The surface this nanobody covers is mostly greasy, with a few polar handholds. It lies on a nitroreductase family deazaflavin-dependent oxidoreductase from Actinomycetes, and the sequence below may be only one domain of that protein. Neighbouring strands offer aliphatic side chains with a glutamate and a glutamine among them. Beside them are a helix that begins with a proline, an alanine and a tryptophan, a glycine-containing loop, and a second patch where the chain's first methionine lies near another tryptophan.

Target sequence: MRVEHQGCYAIVASLGGAPTHPAWYYNVQAHPHVELQDGPISRDMIAREVEGAEKAMWWQRAVAAWPDYDEYQKNTDRIIPVFVLEPVAT

Starting nanobody: QVQLVESGGGLVQAGGSLRLSCAVSGRTFSIFDMGWFRQAPGKEREFVAGIYWFGGSTYVADSAKGRFTISRDNAKNSVYLQMDSLKPEDTALYYCAALAGFPILSLRKEGDYDYWGQGTQVTVSS

Structure prediction before any mutation:
Amino acid sequence: MRVEHQGCYAIVASLGGAPTHPAWYYNVQAHPHVELQDGPISRDMIAREVEGAEKAMWWQRAVAAWPDYDEYQKNTDRIIPVFVLEPVAT
Amino acid sequence: QVQLVESGGGLVQAGGSLRLSCAVSGRTFSIFDMGWFRQAPGKEREFVAGIYWFGGSTYVADSAKGRFTISRDNAKNSVYLQMDSLKPEDTALYYCAALAGFPILSLRKEGDYDYWGQGTQVTVSS
Repeated sequence: MRVEHQGCYAIVASLGGAPTHPAWYYNVQAHPHVELQDGPISRDMIAREVEGAEKAMWWQRAVAAWPDYDEYQKNTDRIIPVFVLEPVAT
Repeated sequence: QVQLVESGGGLVQAGGSLRLSCAVSGRTFSIFDMGWFRQAPGKEREFVAGIYWFGGSTYVADSAKGRFTISRDNAKNSVYLQMDSLKPEDTALYYCAALAGFPILSLRKEGDYDYWGQGTQVTVSS
């Protein structure tokens, strides 16, 4: 399942409404150069945490792909973070 | 609370086969990407195989490619590692691990996994 728009991807740091972020959130935050796995193809990407209106747009796309994200947010006081993965410029 | 329990390890002769199982329990989530890692004495823990929840795509480390197969049975909350054509070099403590969410990232990074089993020993004699 991918949340994709114009060659960029969103990854959602949900733990099904748990009160803490998943381990990969902190790893991506510290090291934003990540490897996206697209079937047999691996692509280098740069992660950027999104906020405000940009986050709202990506959140809507994420819920369209996986409606349970809205339920996860209702089940926790933490604001579920979203990263946008952008291709590495070569 | 999520718990992972490995089973199926043991002593086997080179060229033989073993099937490892990982039972996932707990009430919070049944939706995990899963990985198998192993640690031989005196070596760093290394990725063996992984499986995504969505689509069930699998990835196997080069050292095990063609010999090991990872699979899952979501009805039983279980993940399996079928190990064929075993070599003495496969001797290790084998761990299953669960990665929460579905970030479409590489399954090879052990630091991205939230939950770990205690491990099951596989010993391959020559």

Both chains are numbered sequentially from their first residue, so the nanobody numbers are not those of a standard antibody scheme. Every structure here is a computed model, and every verdict on binding was derived from such models; nothing was measured at the bench.

In the starting model, the long CDR3 loop of the binder does most of the work. Its Ile104 and Leu105 lie against the target's strands, touching Ile11, Val34 and Leu36 between them. Ser106 and the target's Glu35 pair backbone to backbone, and the binder's Arg108 forms a salt bridge with the same glutamate. Further along, Asp112 and Asp114 meet the start of the target's helix around Pro22, Ala23, Trp24 and Asn27. CDR1 and CDR2 cover the edges, with the binder's Phe29 and Ile31 on one side and Tyr52, Phe54 and Tyr59 on the other. This design was the first running best.

### Y52K and D112V

The first mutation replaced the binder's Tyr52, in CDR2, which rested on the target's Gln37. The second removed Asp112, in CDR3, which touched Trp24 and hydrogen-bonded to Asn27. Together they were predicted to weaken binding, so the starting design remained the running best. Lys52 and Val112 made only slight contact with those same target residues. Elsewhere, Ser106 gained a hydrogen bond to Glu35, but Phe102 lost Tyr69 and Arg108 lost its salt bridge. A likely contributor is that valine cannot replace aspartate's hydrogen bond to Asn27.

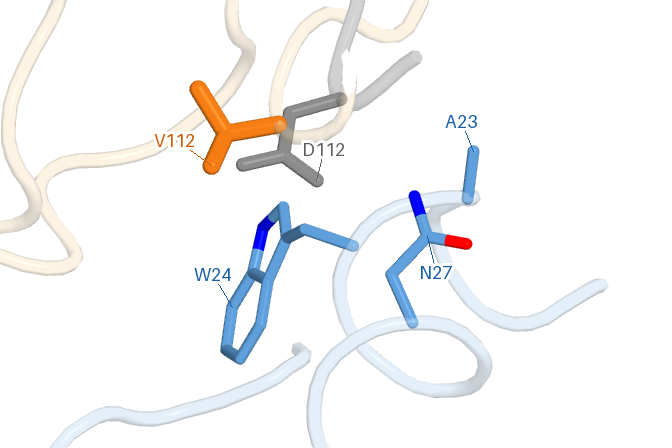
Close-up of D112V, with the old side chain in gray, the new one in orange and the target's Ala23, Trp24 and Asn27 in blue. These views use one predicted model apiece and draw its polar contacts as dashes; the text counts only contacts that most of the models share.

### Y52R and R108P

This variant returned to Tyr52, the CDR2 residue against Gln37, and also changed Arg108, the CDR3 partner of Glu35 in a salt bridge. Predicted binding was greatly reduced, and neither mutation was kept. The model was too uncertain for the new contacts to be read. Proline carries no charge, so losing the attraction to Glu35 probably contributed, though the share of Y52R is unknown.

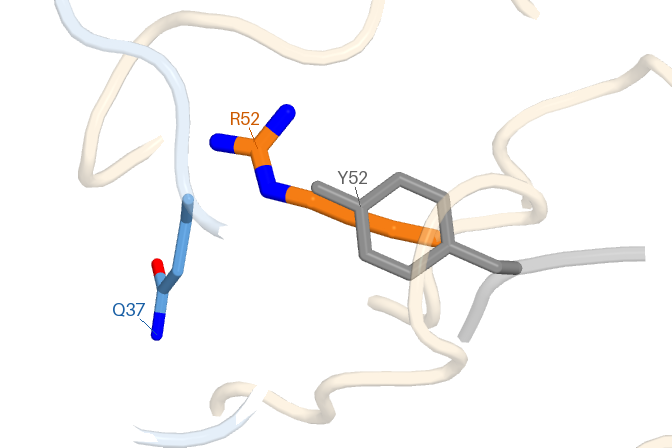
Close-up of Y52R beside the target's Gln37.

### F54L, G101S and F102W

Three mutations came together here. Phe54, in CDR2, touched the target's Met1 and Trp66. Phe102, in CDR3, reached the same pair and Tyr69 as well. Gly101, next to it, had no lasting contact with the target. The modelled interaction got weaker, and the running best was unchanged. No reliable placement emerged for the new side chains. Leucine is smaller than phenylalanine and not aromatic, which may have thinned the cover over Met1 and Trp66, but the three effects cannot be separated.

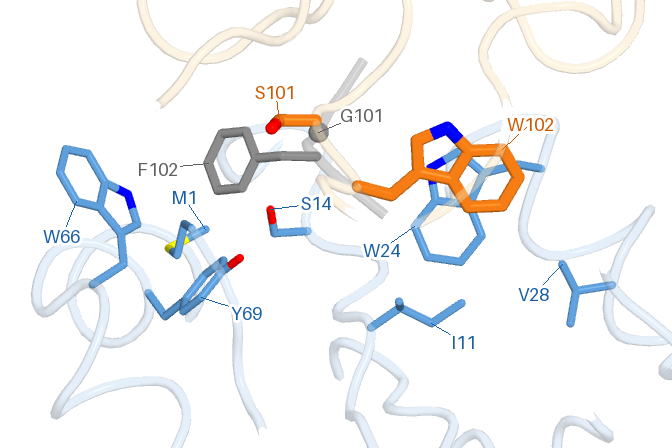
Close-up of F102W and G101S, with target residues including Met1, Ile11, Trp24, Trp66 and Tyr69.

### F102M and D114Y

Phe102 was changed again, this time to a flexible, non-aromatic side chain; it had been touching Met1, Trp66 and Tyr69. The companion mutation replaced Asp114, near the end of CDR3, which lay against Pro22 while its side chain hydrogen-bonded to the backbone of Ala23. The pair was predicted to diminish binding severely, and the running best did not change. The new contacts could not be determined. Tyrosine is far bulkier than aspartate and lacks its charge, so it may have fitted poorly beside Pro22, while methionine gave up an aromatic ring.

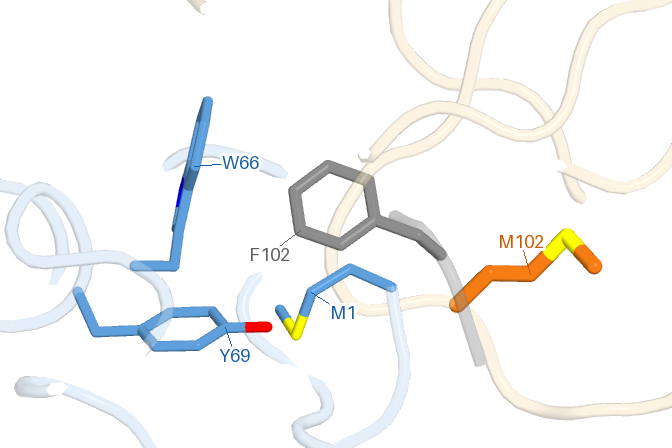
Close-up of F102M near the target's Met1, Trp66 and Tyr69.

### I104Y, L105W and D112Y

All three mutations put a large aromatic side chain into CDR3. Ile104 had been nestled among Arg2, Tyr9, Ile11 and Leu36, with its backbone paired to that of Gln37. Leu105 covered Ile11 and Val34, and Asp112 held Trp24 and Asn27. Predicted binding fell sharply, so none of the three was carried forward. The model gave no dependable view of the rearranged loop. Two bulky rings in place of compact aliphatic side chains could well have crowded the strand surface, but the result does not single out any one of the three.

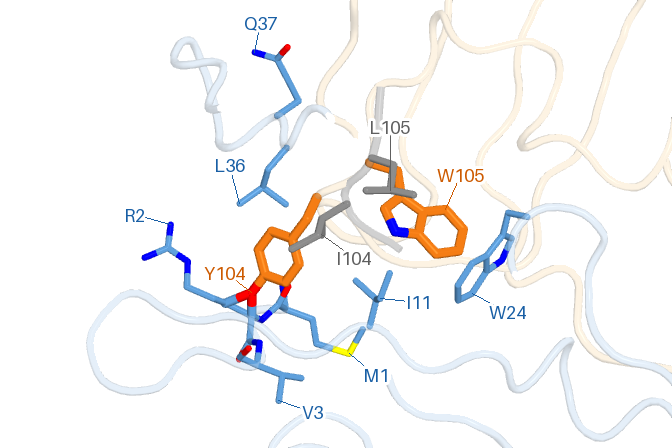
Close-up of I104Y and L105W, with target residues including Arg2, Ile11, Leu36 and Gln37.

### Y52N and L105I

Here the CDR2 tyrosine against Gln37 became a small polar residue. In CDR3, Leu105, which lay on Ile11 and Val34, was exchanged for its isomer. The modelled interaction became much weaker, leaving the running best in place. Contacts for the new residues could not be read with confidence. Isoleucine is as greasy as leucine, so loss of hydrophobic character at 105 does not explain the drop. Its different shape or the missing aromatic ring at 52 might.

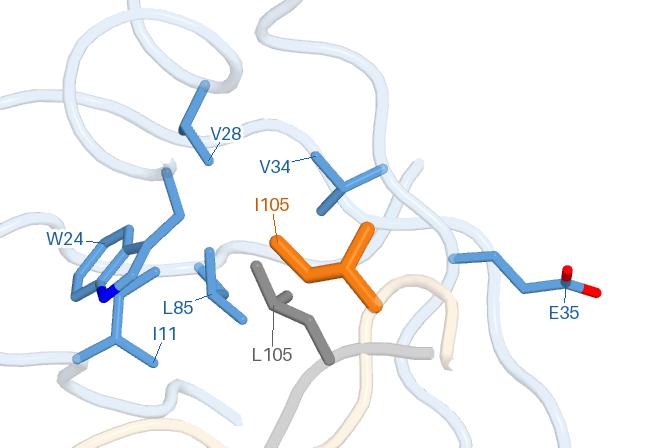
Close-up of L105I among target residues including Ile11, Trp24, Val34 and Leu85.

### F54V, A100M and D114F

This variant trimmed Phe54, the CDR2 residue on Met1 and Trp66, and enlarged two CDR3 positions. Ala100 touched Leu15, and its backbone hydrogen-bonded to Trp24. Asp114 lay by Pro22 and held the backbone of Ala23. The set was predicted to weaken binding by a wide margin, and the running best stood. The new arrangement was not clear enough to describe. Phenylalanine cannot make the hydrogen bond that Asp114's side chain made, which is one plausible cost among three changes.

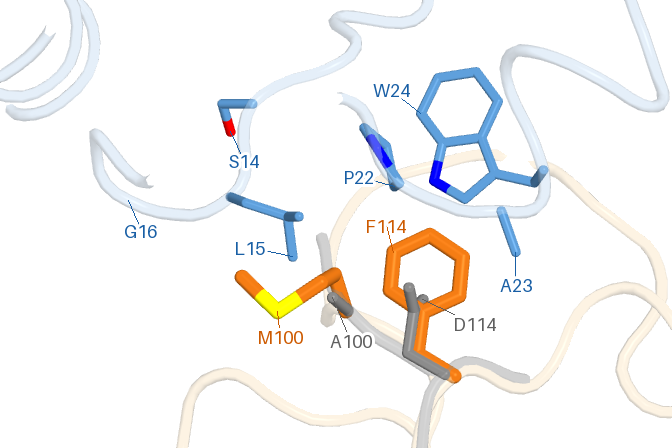
Close-up of D114F and A100M, with the variant laid onto the earlier design's pose and target residues including Leu15, Pro22, Ala23 and Trp24.

### F29L and P103A

Phe29, in CDR1, lay against the target's Leu15 and Gly16. Pro103, in CDR3, sat on Trp24. Both were replaced by smaller hydrophobic residues. Predicted binding was improved, and the double mutant became the new running best. Leu29 no longer held a lasting contact, whereas Ala103 stayed on Trp24. Nearby, Ile31 now met Gly16 and Ala100 met Pro22. The smaller side chains may have let their neighbours settle closer, although the model does not show which mutation mattered more.

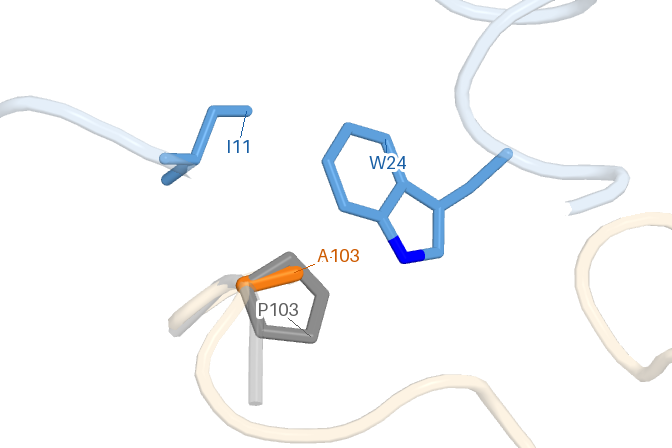
Close-up of P103A beside the target's Ile11 and Trp24.

### Y59F and D114Y

Built on the new running best, this variant changed Tyr59, in CDR2, which touched Gln37 and hydrogen-bonded through its side chain to the backbone of Gly39. It also put tyrosine again at 114, where aspartate touched Pro22 and bonded to the backbone of Ala23. Binding was predicted to be far weaker, so both mutations were dropped. No trustworthy contacts could be assigned to either new residue. Phenylalanine lacks the hydroxyl that tyrosine offered Gly39, and that loss may have added to whatever D114Y cost.

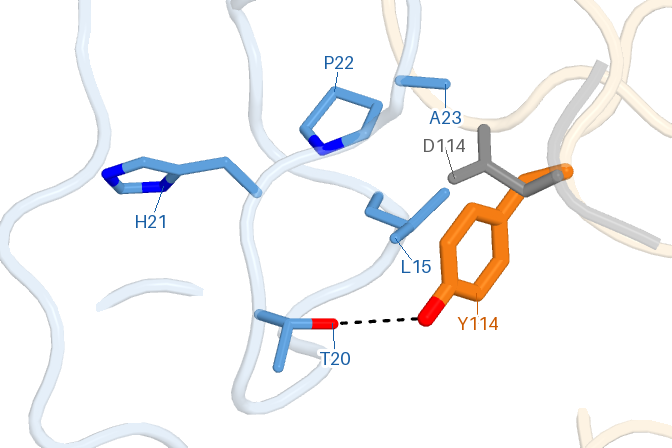
Close-up of D114Y near target residues including Leu15, His21, Pro22 and Ala23.

### I31T, A100M and D112I

Ile31, in CDR1, was now touching Gly16. Ala100 lay on Leu15 and Pro22 while its backbone bonded to Trp24, and Asp112 still engaged Trp24 and Asn27. The three mutations made the first residue more polar, the second larger and the third greasy. The modelled interaction weakened greatly, and the running best was retained. The model left the altered contacts unresolved. Isoleucine cannot hydrogen-bond to Asn27 through its side chain, and methionine is much longer than alanine. Either could have hurt, and the result does not say which did.

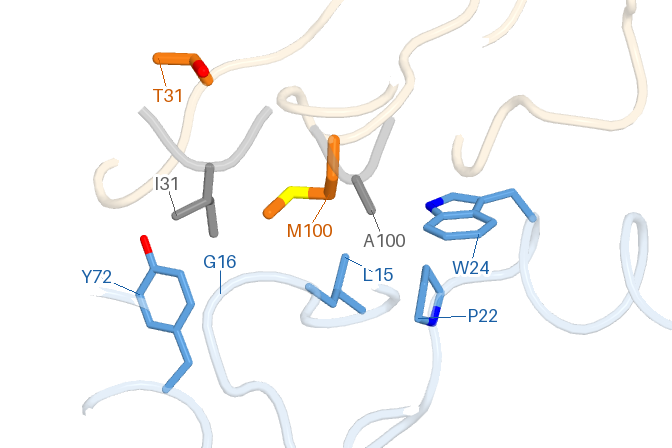
Close-up of A100M and I31T, with target residues including Leu15, Gly16, Pro22 and Trp24.

### G101A, S106T and D112Y

All three mutations were in CDR3. Gly101 had no steady contact, Ser106 only brushed Glu35, and Asp112 touched Trp24 and bonded to Asn27. Together they were predicted to boost binding, and they were carried forward into the running best. Ala101 came lightly against Val12. Thr106 lay along Glu35 and paired with it backbone to backbone, and Tyr112 covered Trp24, Asn27 and Val28. Asp114 also reached Ala23. An aromatic ring probably suits the surface around Trp24 and Val28 enough to offset the lost hydrogen bond, but the gain belongs to the set. It also means that D112Y need not have caused the earlier drop seen alongside I104Y and L105W.

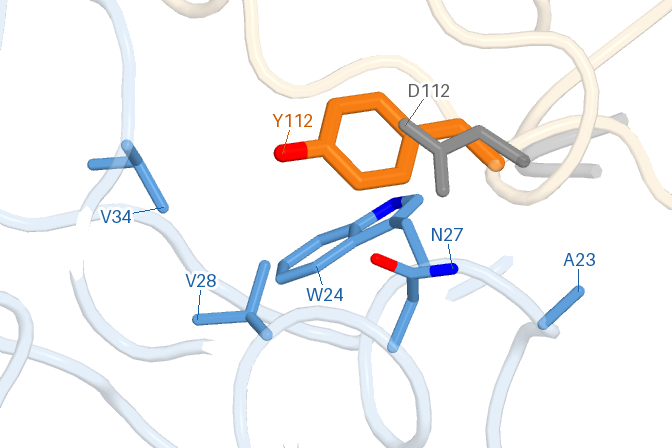
Close-up of D112Y against the target's Trp24, Asn27, Val28 and neighbouring residues.

### L29D and I104A

Leu29, in CDR1, had no settled contact with the target. Ile104, in CDR3, was buried against Tyr9, Ile11, Leu36 and Leu85, and its backbone paired with that of Gln37. Predicted binding was reduced, and the running best stayed put. Ala104 kept the backbone pairing but lost the side-chain contacts. Asp29 made faint contact with Gly16, Gly17 and Tyr72, and Ile31 came away from Gly16. The most likely cost is the hydrophobic surface that alanine is too small to cover, with L29D possibly adding to it.

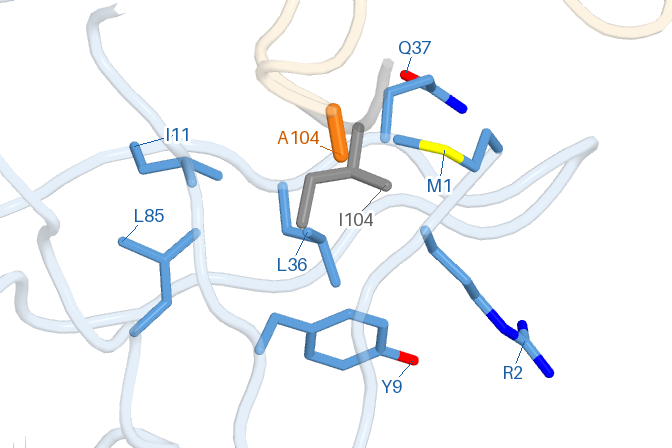
Close-up of I104A, with target residues including Tyr9, Ile11, Leu36, Gln37 and Leu85.

### Y59W and L105F

Tyr59, in CDR2, was touching Gln37 and Gly39 and bonding to the backbone of Gly39. Leu105, in CDR3, lay among Ile11, Val34 and Leu85. Each gave way to a larger aromatic residue. Binding was predicted to drop steeply, so the running best was left alone. The new side chains had no well-defined positions. Phenylalanine is hydrophobic too, so size or shape is a likelier problem at 105 than polarity, unless Y59W was the main cause.

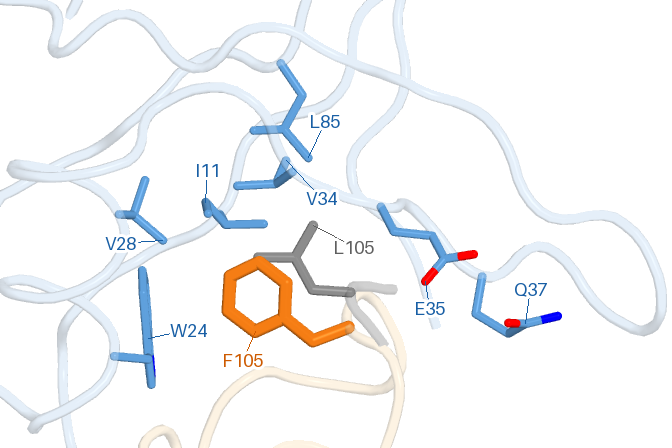
Close-up of L105F among target residues including Ile11, Val34, Glu35 and Leu85.

### F102Y, L105N and D114N

Three CDR3 residues changed at once. Phe102 now lay on Ile11 and Trp24, Leu105 on Ile11, Val34 and Leu85, and Asp114 on Pro22 and Ala23 with its bond to the backbone of Ala23. The variant was predicted to diminish binding heavily, and nothing from it was kept. Its contacts could not be established. Asparagine is polar and would be a poor match for the aliphatic surroundings of position 105, which offers one reasonable explanation, though not a proven one.

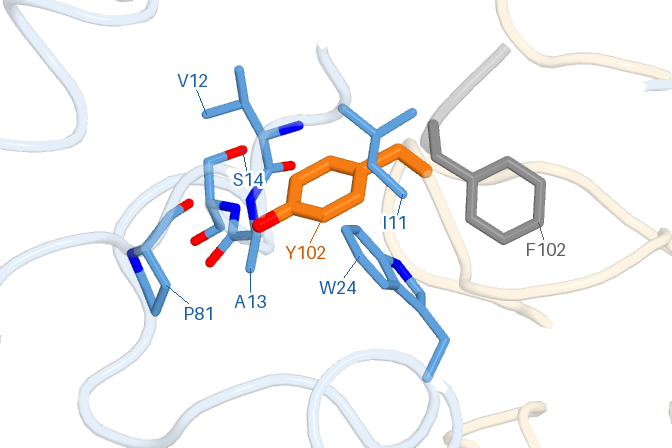
Close-up of F102Y, with the variant laid onto the earlier design's pose and target residues including Ile11, Val12 and Trp24.

### Y59D and D114S

Tyr59, against Gln37 and Gly39, became a short charged residue, while Asp114, beside Pro22 and Ala23, became a small neutral one. The modelled interaction was weaker, and the running best held. Asp59 had no steady contact. Ser114 still hydrogen-bonded to the backbone of Ala23 but no longer lay against it or Pro22, and Tyr115 gained contact with Leu15. Losing tyrosine's broad surface at 59 is a probable cost, and the surviving bond at 114 did not make up for the combined losses.

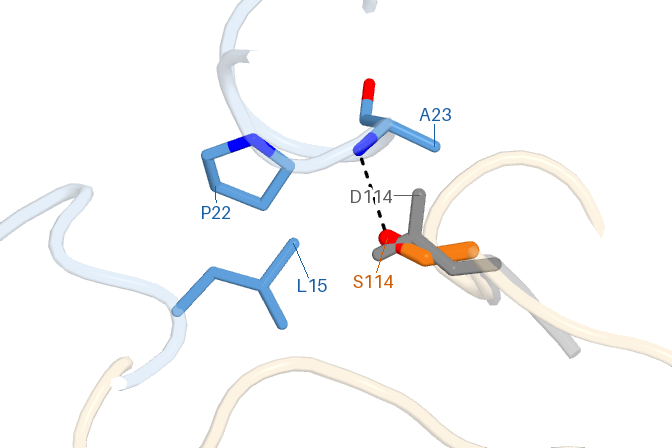
Close-up of D114S near the target's Leu15, Pro22 and Ala23.

### A100G and L107M

Ala100, in CDR3, touched Leu15 and Pro22 with its side chain and bonded to Trp24 through its backbone. Leu107, further along the loop, had no steady contact. The two mutations were predicted to strengthen binding, and this variant became the running best. Gly100 kept the backbone bond to Trp24 but gave up the contacts with Leu15 and Pro22, and Met107 still touched nothing consistently. The listed contacts do not explain the gain. Glycine's greater freedom may have helped the loop settle, but L107M could equally have contributed.

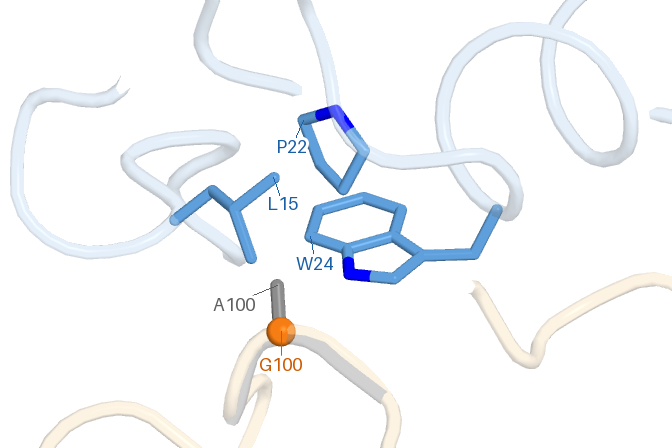
Close-up of A100G near the target's Leu15, Pro22 and Trp24.

### F54D and Y59D

Both mutations placed aspartate in CDR2. Phe54 had been covering Met1 and Trp66, and Tyr59 had been resting on Gln37. Predicted binding was strongly reduced, and the running best survived intact. Neither aspartate held a lasting contact. Arg27 moved onto Gly16, and Trp53 and Phe102 met Met1, but Ile31 lost Leu15 and Gly16, and Phe32 lost Leu15. A charged side chain is a poor substitute for an aromatic one beside Met1 and Trp66, which probably accounts for part of the damage.

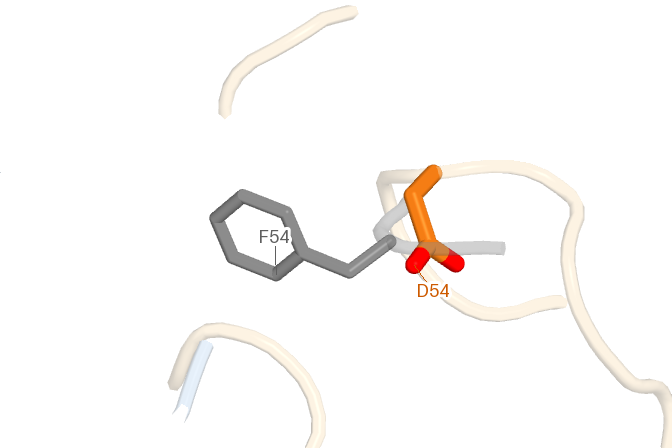
Close-up of F54D, with the old binder laid onto the new pose and no target residue close enough to be drawn.

### F54Y and Y112F

This variant added a hydroxyl at one aromatic residue and removed it from another. Phe54 lay on Met1 and Trp66, and Tyr112 on Trp24, Asn27 and Val28. The swap was predicted to weaken binding, so it was not adopted. Both new residues touched the same target residues as their predecessors, and the only listed loss was Ile31's contact with Leu15. These contacts give little explanation. The hydroxyl may be unwelcome at 54, useful at 112, or both.

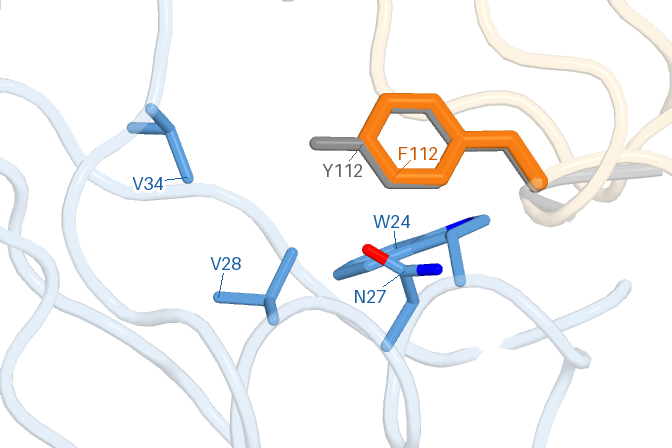
Close-up of Y112F against the target's Trp24, Asn27, Val28 and Val34.

### F32W and Y59S

Phe32, in CDR1, touched Leu15, and Tyr59, in CDR2, touched Gln37. One mutation enlarged an aromatic residue and the other cut one down to a small polar side chain. The modelled interaction became weaker, and the running best was kept. Neither Trp32 nor Ser59 held a steady contact. Ile31 moved from Leu15 to Tyr72, Arg27 lost its hydrogen bond to the backbone of Gly16, and Arg108 lost its salt bridge with Glu35. Serine is too small to replace tyrosine's surface, and the larger tryptophan may have disturbed CDR1.

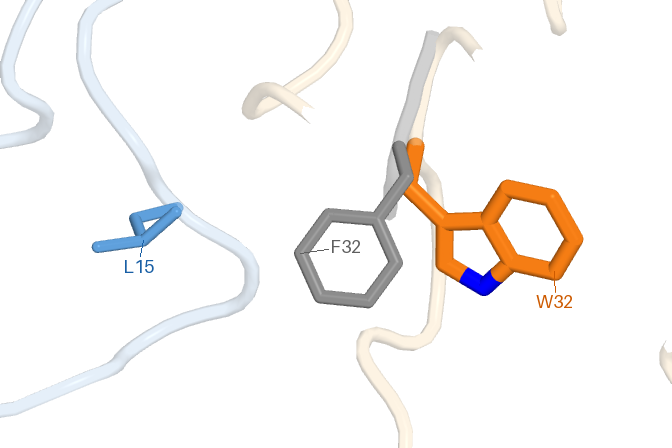
Close-up of F32W near the target's Leu15.

### What this target wants from a binder

The overall best was the variant that introduced A100G and L107M. It also carries F29L, P103A, G101A, S106T and D112Y, and its predicted binding is much stronger than that of the starting design.

Final design: QVQLVESGGGLVQAGGSLRLSCAVSGRTLSIFDMGWFRQAPGKEREFVAGIYWFGGSTYVADSAKGRFTISRDNAKNSVYLQMDSLKPEDTALYYCAALGAFAILTMRKEGYYDYWGQGTQVTVSS

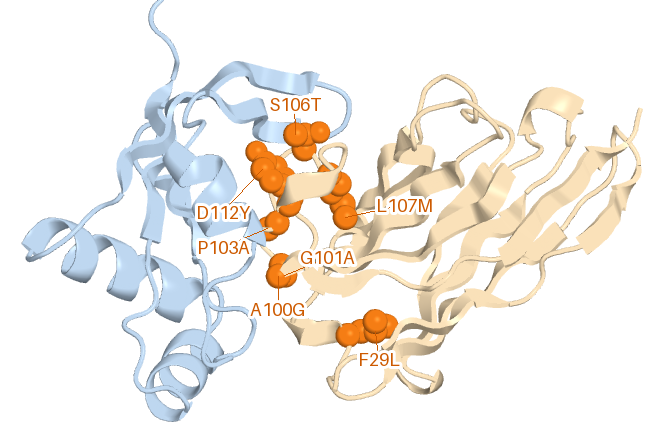
The whole final complex, with the target in pale blue, the binder in pale orange and the side chains that differ from the start as orange spheres.

No mutation was tried on its own, so these lessons are leanings in the predictions rather than proven rules. CDR3 carries the centre of the interface. The predictions favor compact aliphatic residues at 104 and 105, where isoleucine and leucine cover Ile11, Val34, Leu36 and Leu85. Aromatic replacements at both positions, alanine at 104, and isoleucine or asparagine at 105 all appeared in weaker variants. Phenylalanine is favored at 102, since tryptophan, methionine and tyrosine there never accompanied a gain.

Around Glu35, the favored pattern is threonine at 106, paired through its backbone, with a positive charge at 108. At the helix start, tyrosine at 112 suits Trp24, Asn27 and Val28, although its benefit came with two other mutations. Aspartate at 114 is the safer choice for holding the backbone of Ala23 beside Pro22; larger aromatics, asparagine and serine all came with losses. Position 100 seems to want a small residue, with glycine favored and methionine best avoided.

At the edges, the predictions favor phenylalanine at 54 over Met1 and Trp66, and tyrosine at 59 beside Gln37. Aspartate fared poorly at both. Tyrosine at 52 was never improved upon, but it is not among the main contacts of the final model, so its role is less certain. In CDR1, Ile31 and Phe32 are worth keeping near Leu15 and Gly16, while position 29 tolerates leucine and needs no firm contact of its own.